Mutations in a minibinder against sulfurtransferase complex subunit TusB

The target was sulfurtransferase complex subunit TusB from Motiliproteus.

Target sequence: MVLHTVNSSPTQSRCLEDCLQLIRPPAVLLLIEDGVYGATTAHQALLDQLPDEISCTVLQPDVDARGLRPLLSERFDLVDDNGFVELTMKCDRVQSWY

Starting binder sequence: SKKEFVKMLKKRLKELEKLSGKDKSHFRYQLILFLRAILGTPLLSAEEKKEIFESLVKNSKFTEEEKEYIKEIIKAYEKYLEKELEKEKNQ

Predicted complex (target, then binder):
Amino acid sequence: MVLHTVNSSPTQSRCLEDCLQLIRPPAVLLLIEDGVYGATTAHQALLDQLPDEISCTVLQPDVDARGLRPLLSERFDLVDDNGFVELTMKCDRVQSWY
Amino acid sequence: SKKEFVKMLKKRLKELEKLSGKDKSHFRYQLILFLRAILGTPLLSAEEKKEIFESLVKNSKFTEEEKEYIKEIIKAYEKYLEKELEKEKNQ
């Protein structure tokens, strides 16, 4: 199982879009830093491309720093720093998308 | 190889040190991935991994706030490192 991290917004780069084209179950998607903008309902059409089997998570400190809680898609679960650590251990490797 | 892996770790440590006091979000991200890469390698013993973790807490180039955060993240990984240490004892 691969943990995919994306750290730039869909308006900054194609990283999330490229990740979505290559991600395959079993996998976890974690949005971090400016990547958390991809978890908002403004980008729901892009998120609709994901298989239902993919677990979608977003890093809570990065969401809170940007004030995005009321805008998050229901597709995403918030995780804190401990949750991030646990995801890195649950998965066999981390694929970073810069 | 182990030498190439250690060289990569030293490069990533220098990058972490450059982030100190500047970008908390990117520091958090890079720290977690750095520690995970250390835990995940077959190229280091569990004892070597433990020594690297302990040296990070003592690194004078990090702020005291950053050292406390490093301790917290290491504590979250500690149960996995302890499992590796026990495996090495039983060999």

All structures and binding outcomes described here were computed, and none was measured.

The first step made R36L/I73Y in the starting binder, the initial reference. R36, on helix 2, had hydrogen-bonded to the backbone of target T88 and C91 and leaned on T88 and M89, while I73, on helix 4, touched target V85. The variant's predicted affinity sank far below the reference. No reliable complex emerged, so contacts could not explain the loss.

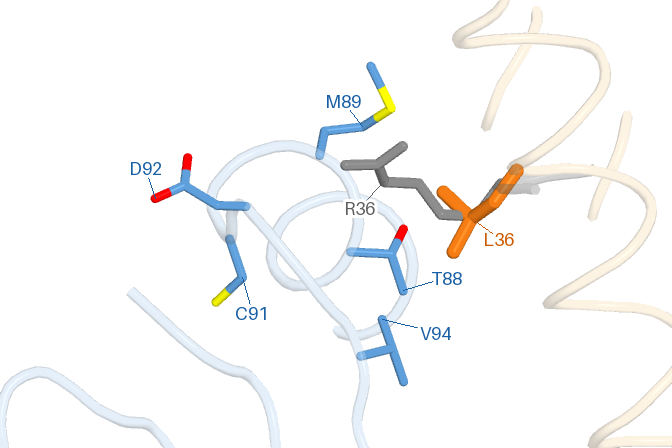
R36L near target T88, M89 and C91, with the old side chain gray, the new one orange and target residues blue. Only one of the repeated predictions is pictured each time, with dashes for its possible hydrogen bonds; the discussion ignores those that don't recur across predictions.

R36V/I73V put valine at the same two sites, which faced target T88, M89, C91 and V85. The binder was now predicted to bind far less readily. Its placement was again uncertain, and the starting design remained the reference.

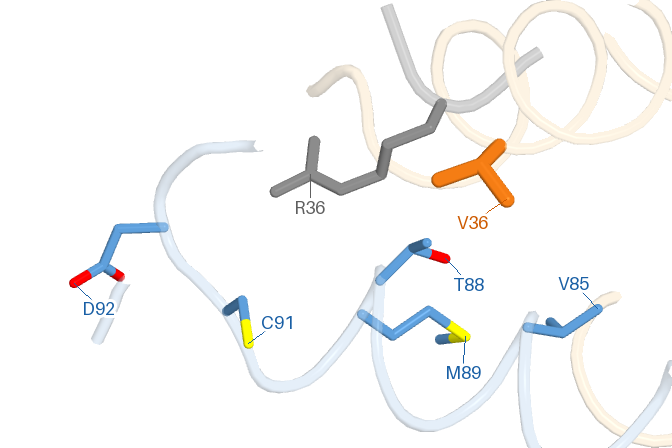
R36V near target V85, T88, M89 and C91.

A76L/Y77F changed two helix 4 residues that touched target V85; Y77 also met target M89 and hydrogen-bonded to T88. Binding was expected to increase, and this variant became the reference. L76 reached target D81 and N82 as well as V85, while F77 kept the V85 and M89 contacts without the hydrogen bond. The larger leucine may have buried more surface, though neither mutation was tested alone.

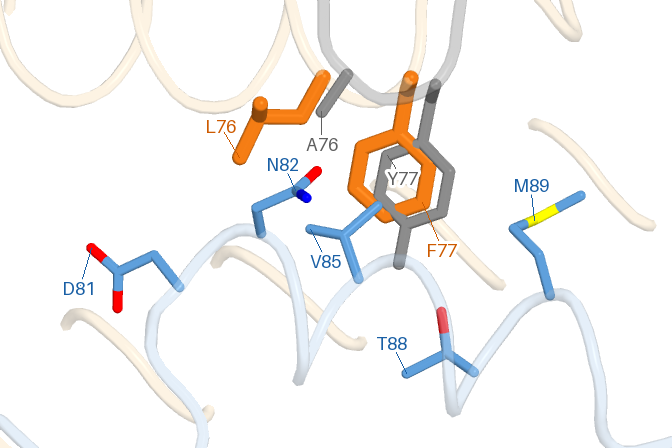
A76L/Y77F near target D81, N82, V85, T88 and M89.

R36K/K79L replaced the arginine bonded to the target's T88 backbone and a helix 4 lysine paired with target E86. Computed affinity fell below the reference. K36 kept the arginine's contacts, but L79 left the interface and binder Y80 lost its hydrogen bond to target E86. Depriving that carboxylate of both partners may have contributed.

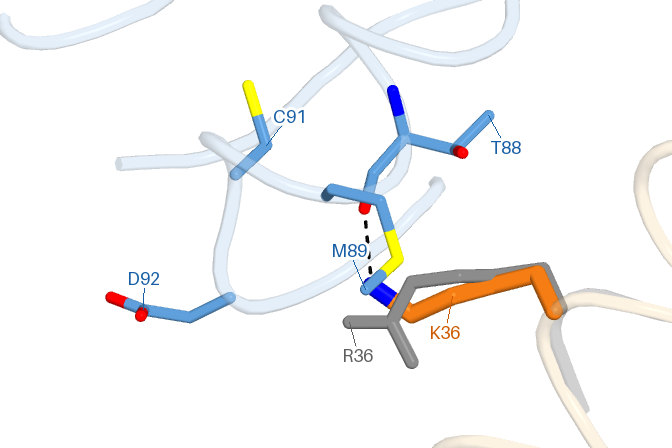
R36K near target T88, M89 and C91.

H26N altered a helix 2 histidine that rested against target E33 and hydrogen-bonded to it. The modelled binder now bound less readily. N26 only grazed E33, suggesting that the smaller amide lacked the ring's reach.

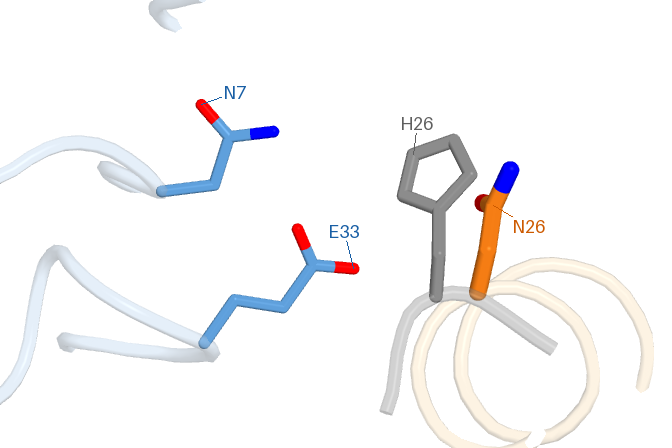
H26N near target N7 and E33.

F77W enlarged the ring lying against target V85 and M89. Binding was expected to decrease sharply relative to the reference. No dependable pose was found, so crowding by the indole remained only a possible cause.

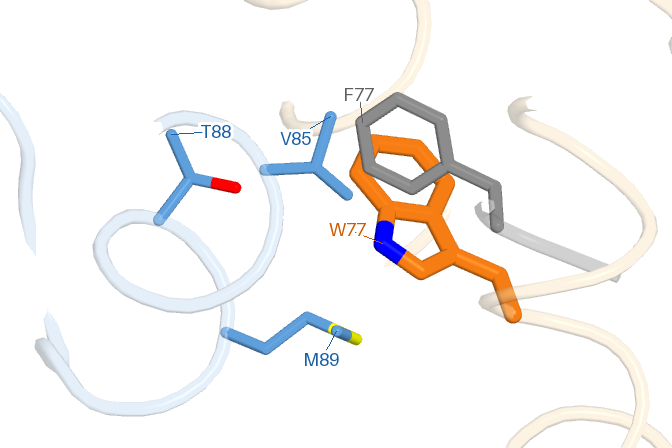
F77W near target V85, T88 and M89.

R28M replaced a helix 2 arginine that touched target P61 and formed salt bridges with target D62 and D81. Predicted affinity dropped far below the reference. M28 merely brushed target L59 and D81, and binder I73 and L76 lost contact with D81 too. This acidic patch apparently needed a positive partner.

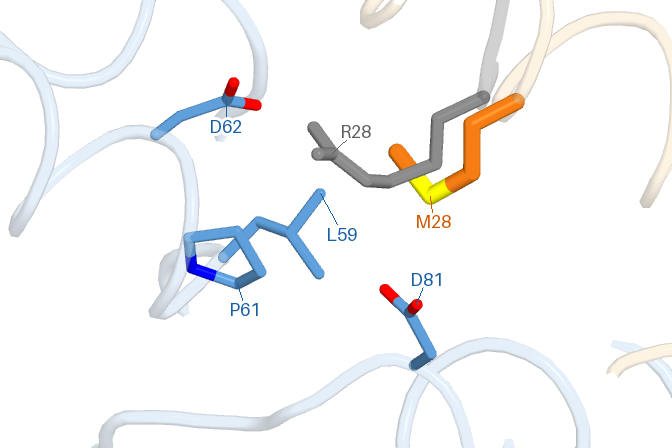
R28M near target L59, P61, D62 and D81.

R36M changed only the arginine that lay along target T88 and M89 and bonded to the T88 backbone. The binder was predicted to bind far less readily. It could not be placed reliably, but the loss suggested that a long side chain without a hydrogen-bond donor was insufficient here.

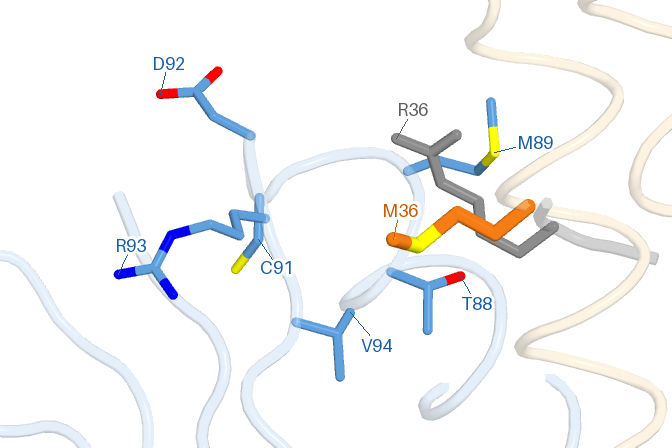
R36M near target T88, M89, C91 and V94.

S25T added a methyl group to the helix 2 serine that hydrogen-bonded to target D62. Binding was expected to decrease. T25 lost the bond and only skimmed target E33 and D62, perhaps because branching turned its hydroxyl away.

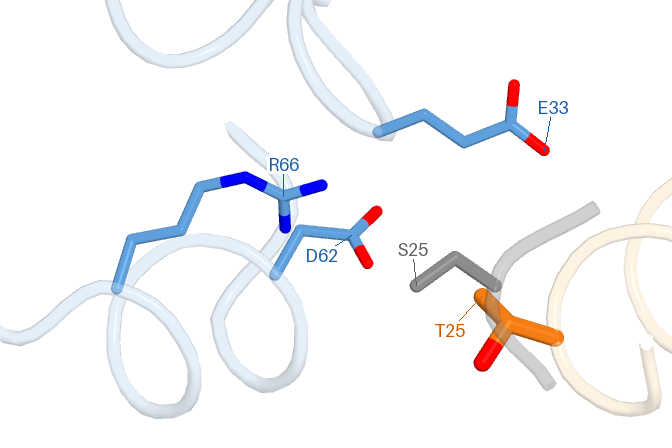
S25T near target E33, D62 and R66.

Y80N removed a helix 4 tyrosine that covered target E86 and M89 and hydrogen-bonded to E86. Computed affinity fell below the reference. N80 still touched both but bonded to target N82 instead, and binder K79 lost its salt bridge. The new bond probably did not repay the loss of both polar links to E86.

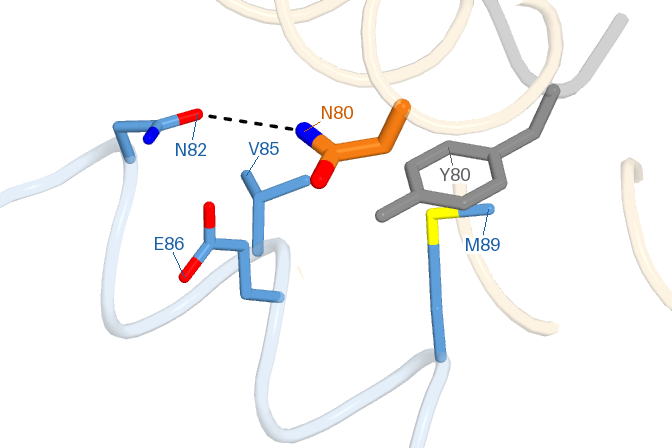
Y80N near target N82, E86 and M89, with the old binder laid onto the new pose.

S25N exchanged the hydroxyl bonded to target D62 for an amide. In the prediction, the binder bound less readily. N25 made only glancing contact with target E33, D62, A65 and R66, apparently giving up the hydrogen bond without a firm replacement.

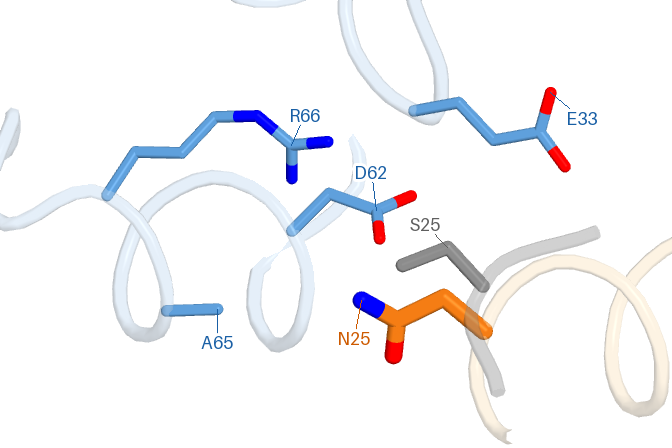
S25N near target E33, D62, A65 and R66.

R36A/K79L removed the side chains bonded to the target's T88 backbone and E86 carboxylate. Binding was expected to decrease greatly. A36 still touched T88 but lost the hydrogen bond and target M89, while E86 again lost both polar partners. Since R36K/K79L had suffered less, lysine's length and amino group probably preserved part of arginine's role.

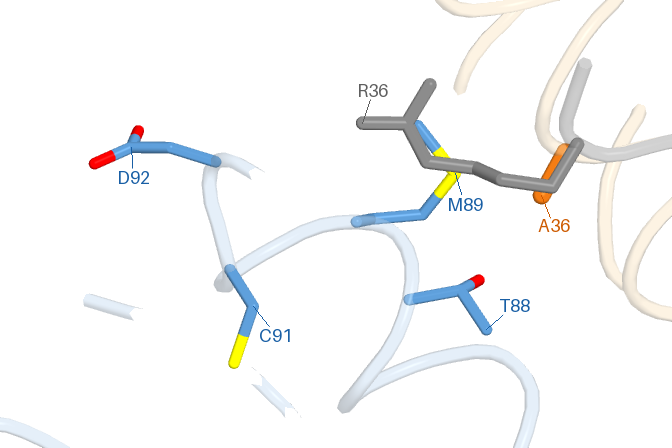
R36A near target T88, M89 and C91.

L33M/F34Y changed neighbours on helix 2, where L33 touched target V94 and F34 had no lasting target contact. Predicted affinity rose above the reference, and both mutations were carried forward. M33 still touched V94 and Y34 stayed out of the interface, so the contacts did not explain the gain.

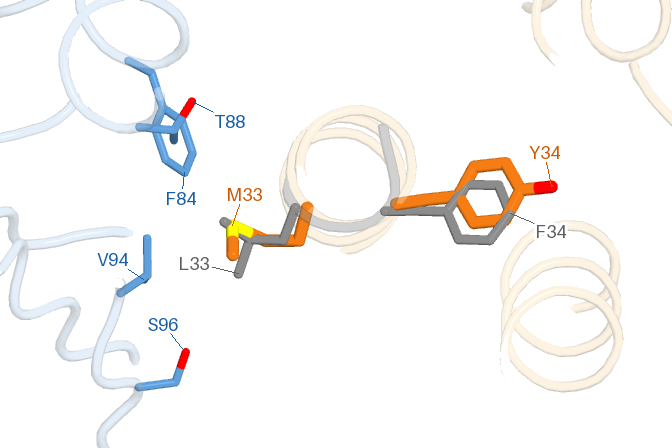
L33M/F34Y near target F84, T88, V94 and S96.

R28K/F77V shortened two residues: R28, which in the new reference touched target P61 and paired with D62, and F77, which covered target V85 and M89. The binder was predicted to bind far less readily. No trustworthy pose resulted, and the loss could not be assigned to either mutation.

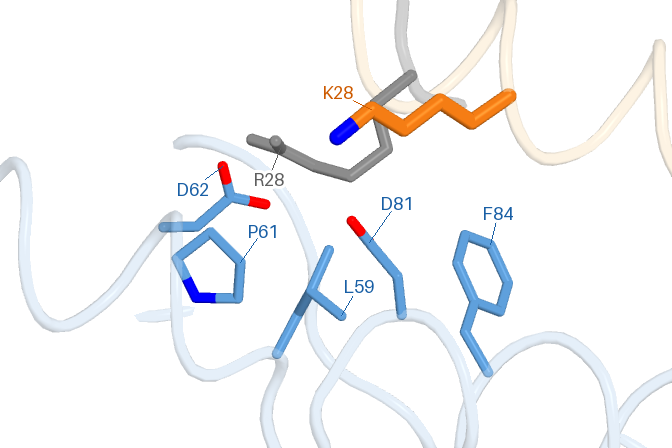
R28K near target P61, D62 and D81.

Y29I/Y80V removed two tyrosines. Y29, on helix 2, touched target I32 and hydrogen-bonded to S96, while Y80 touched target M89 and bonded to E86. Binding was expected to decrease steeply. I29 met target I32, E33, L59 and F84, and V80 kept M89, but both hydrogen bonds and binder K79's salt bridge disappeared. Extra nonpolar contact seemingly could not replace them.

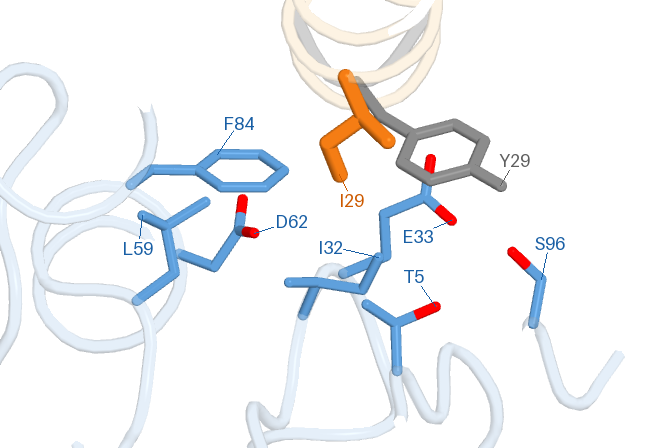
Y29I near target I32, E33, L59, F84 and S96.

Y69R/I73K placed positive charges at two helix 4 sites touching target D81, to which Y69 also hydrogen-bonded. Computed affinity sank far below the reference. K73 formed a salt bridge with D81, but R69 made no stable contact and binder Y80 lost its bond to target E86. These losses probably outweighed the new ion pair.

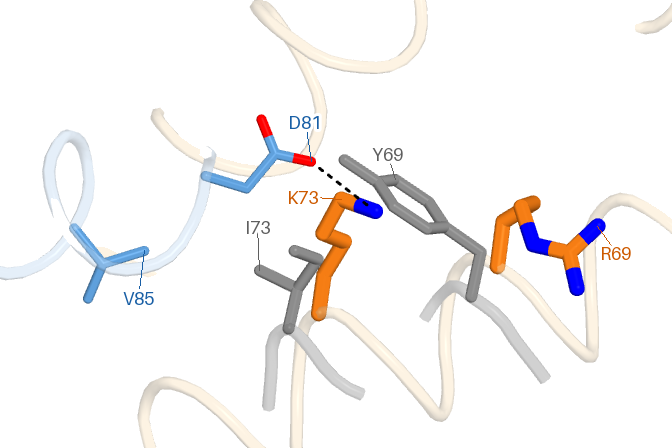
Y69R/I73K near target D81 and V85.

R28E/Y69I reversed the charge paired with target D62 and removed the tyrosine bonded to target D81. The modelled binder bound far less readily. E28 sat close to D81, where repulsion was likely, and I69 lost touch with the target. Either change could have been costly.

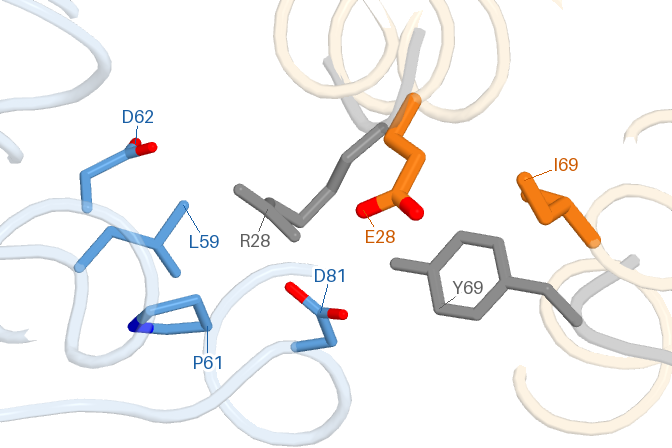
R28E/Y69I near target P61, D62 and D81.

E72K reversed the charge of a helix 4 residue with no persistent target contact. Binding was expected to stay about level with the reference, and the mutation was not kept. K72 gained a salt bridge with target D81, perhaps worth no more than the cost of ordering and desolvating the lysine.

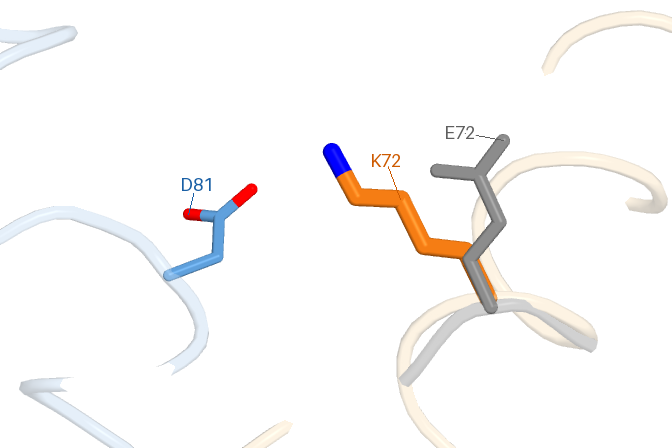
E72K near target D81.

S25E put a longer, acidic side chain in place of the serine bonded to target D62. Predicted affinity rose above the reference, and the mutation was kept. E25 lay against target E33 and D62 and formed a salt bridge with target R66, which neither threonine nor asparagine could make. Binder R28 also gained contact with target L59, and binder M33 with target F84. Together these gains probably outweighed the nearby like charge of D62.

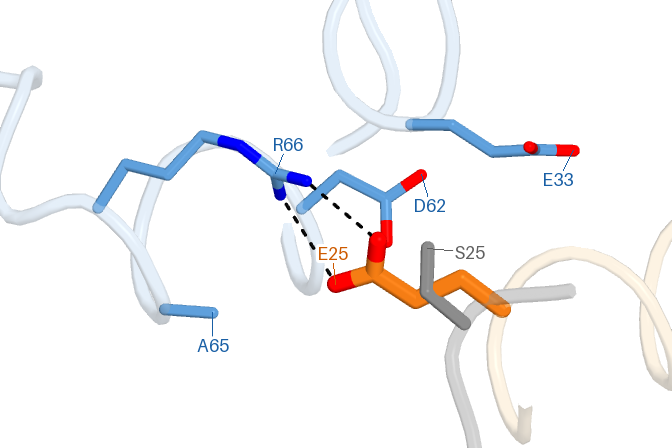
S25E near target E33, D62, A65 and R66.

The best design carried S25E/L33M/F34Y/A76L/Y77F. It had a confidently modelled interface and was predicted to bind far better than the starting binder.

Final binder sequence: SKKEFVKMLKKRLKELEKLSGKDKEHFRYQLIMYLRAILGTPLLSAEEKKEIFESLVKNSKFTEEEKEYIKEIIKLFEKYLEKELEKEKNQ

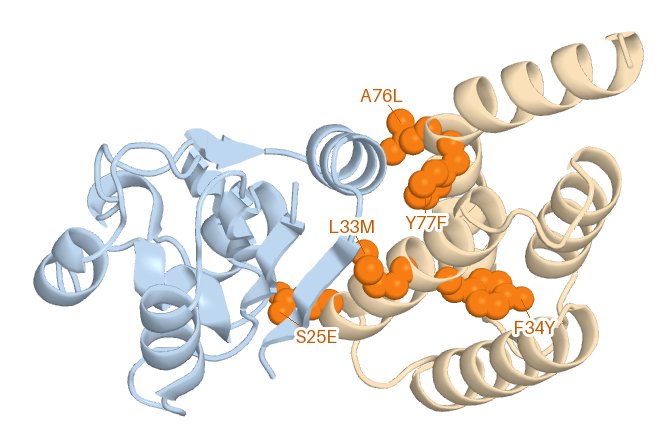
The final complex, with the target pale blue, the binder pale orange and side chains that differ from the start as orange spheres.

Overall, the predictions favored a binder anchored by two arginines on helix 2: R28 at the target's acidic D62 and D81, and R36 at the backbone of target T88. On the same helix they favored H26 against target E33 and a glutamate at position 25 reaching target R66. Y29, bonded to target S96, also appeared useful, though it was changed only in a pair. Nonpolar side chains at binder positions 32, 33, 76 and 77 covered the target's F84, V85, M89 and V94. On helix 4, the favored designs kept Y69 bonded to target D81, and both K79 and Y80 bonded to target E86.

The predictions disfavored replacing either arginine, enlarging F77 to tryptophan, putting threonine or asparagine at position 25, and trading hydrogen-bonding tyrosines for smaller residues. An added lysine near target D81 brought no predicted gain in either variant that carried one.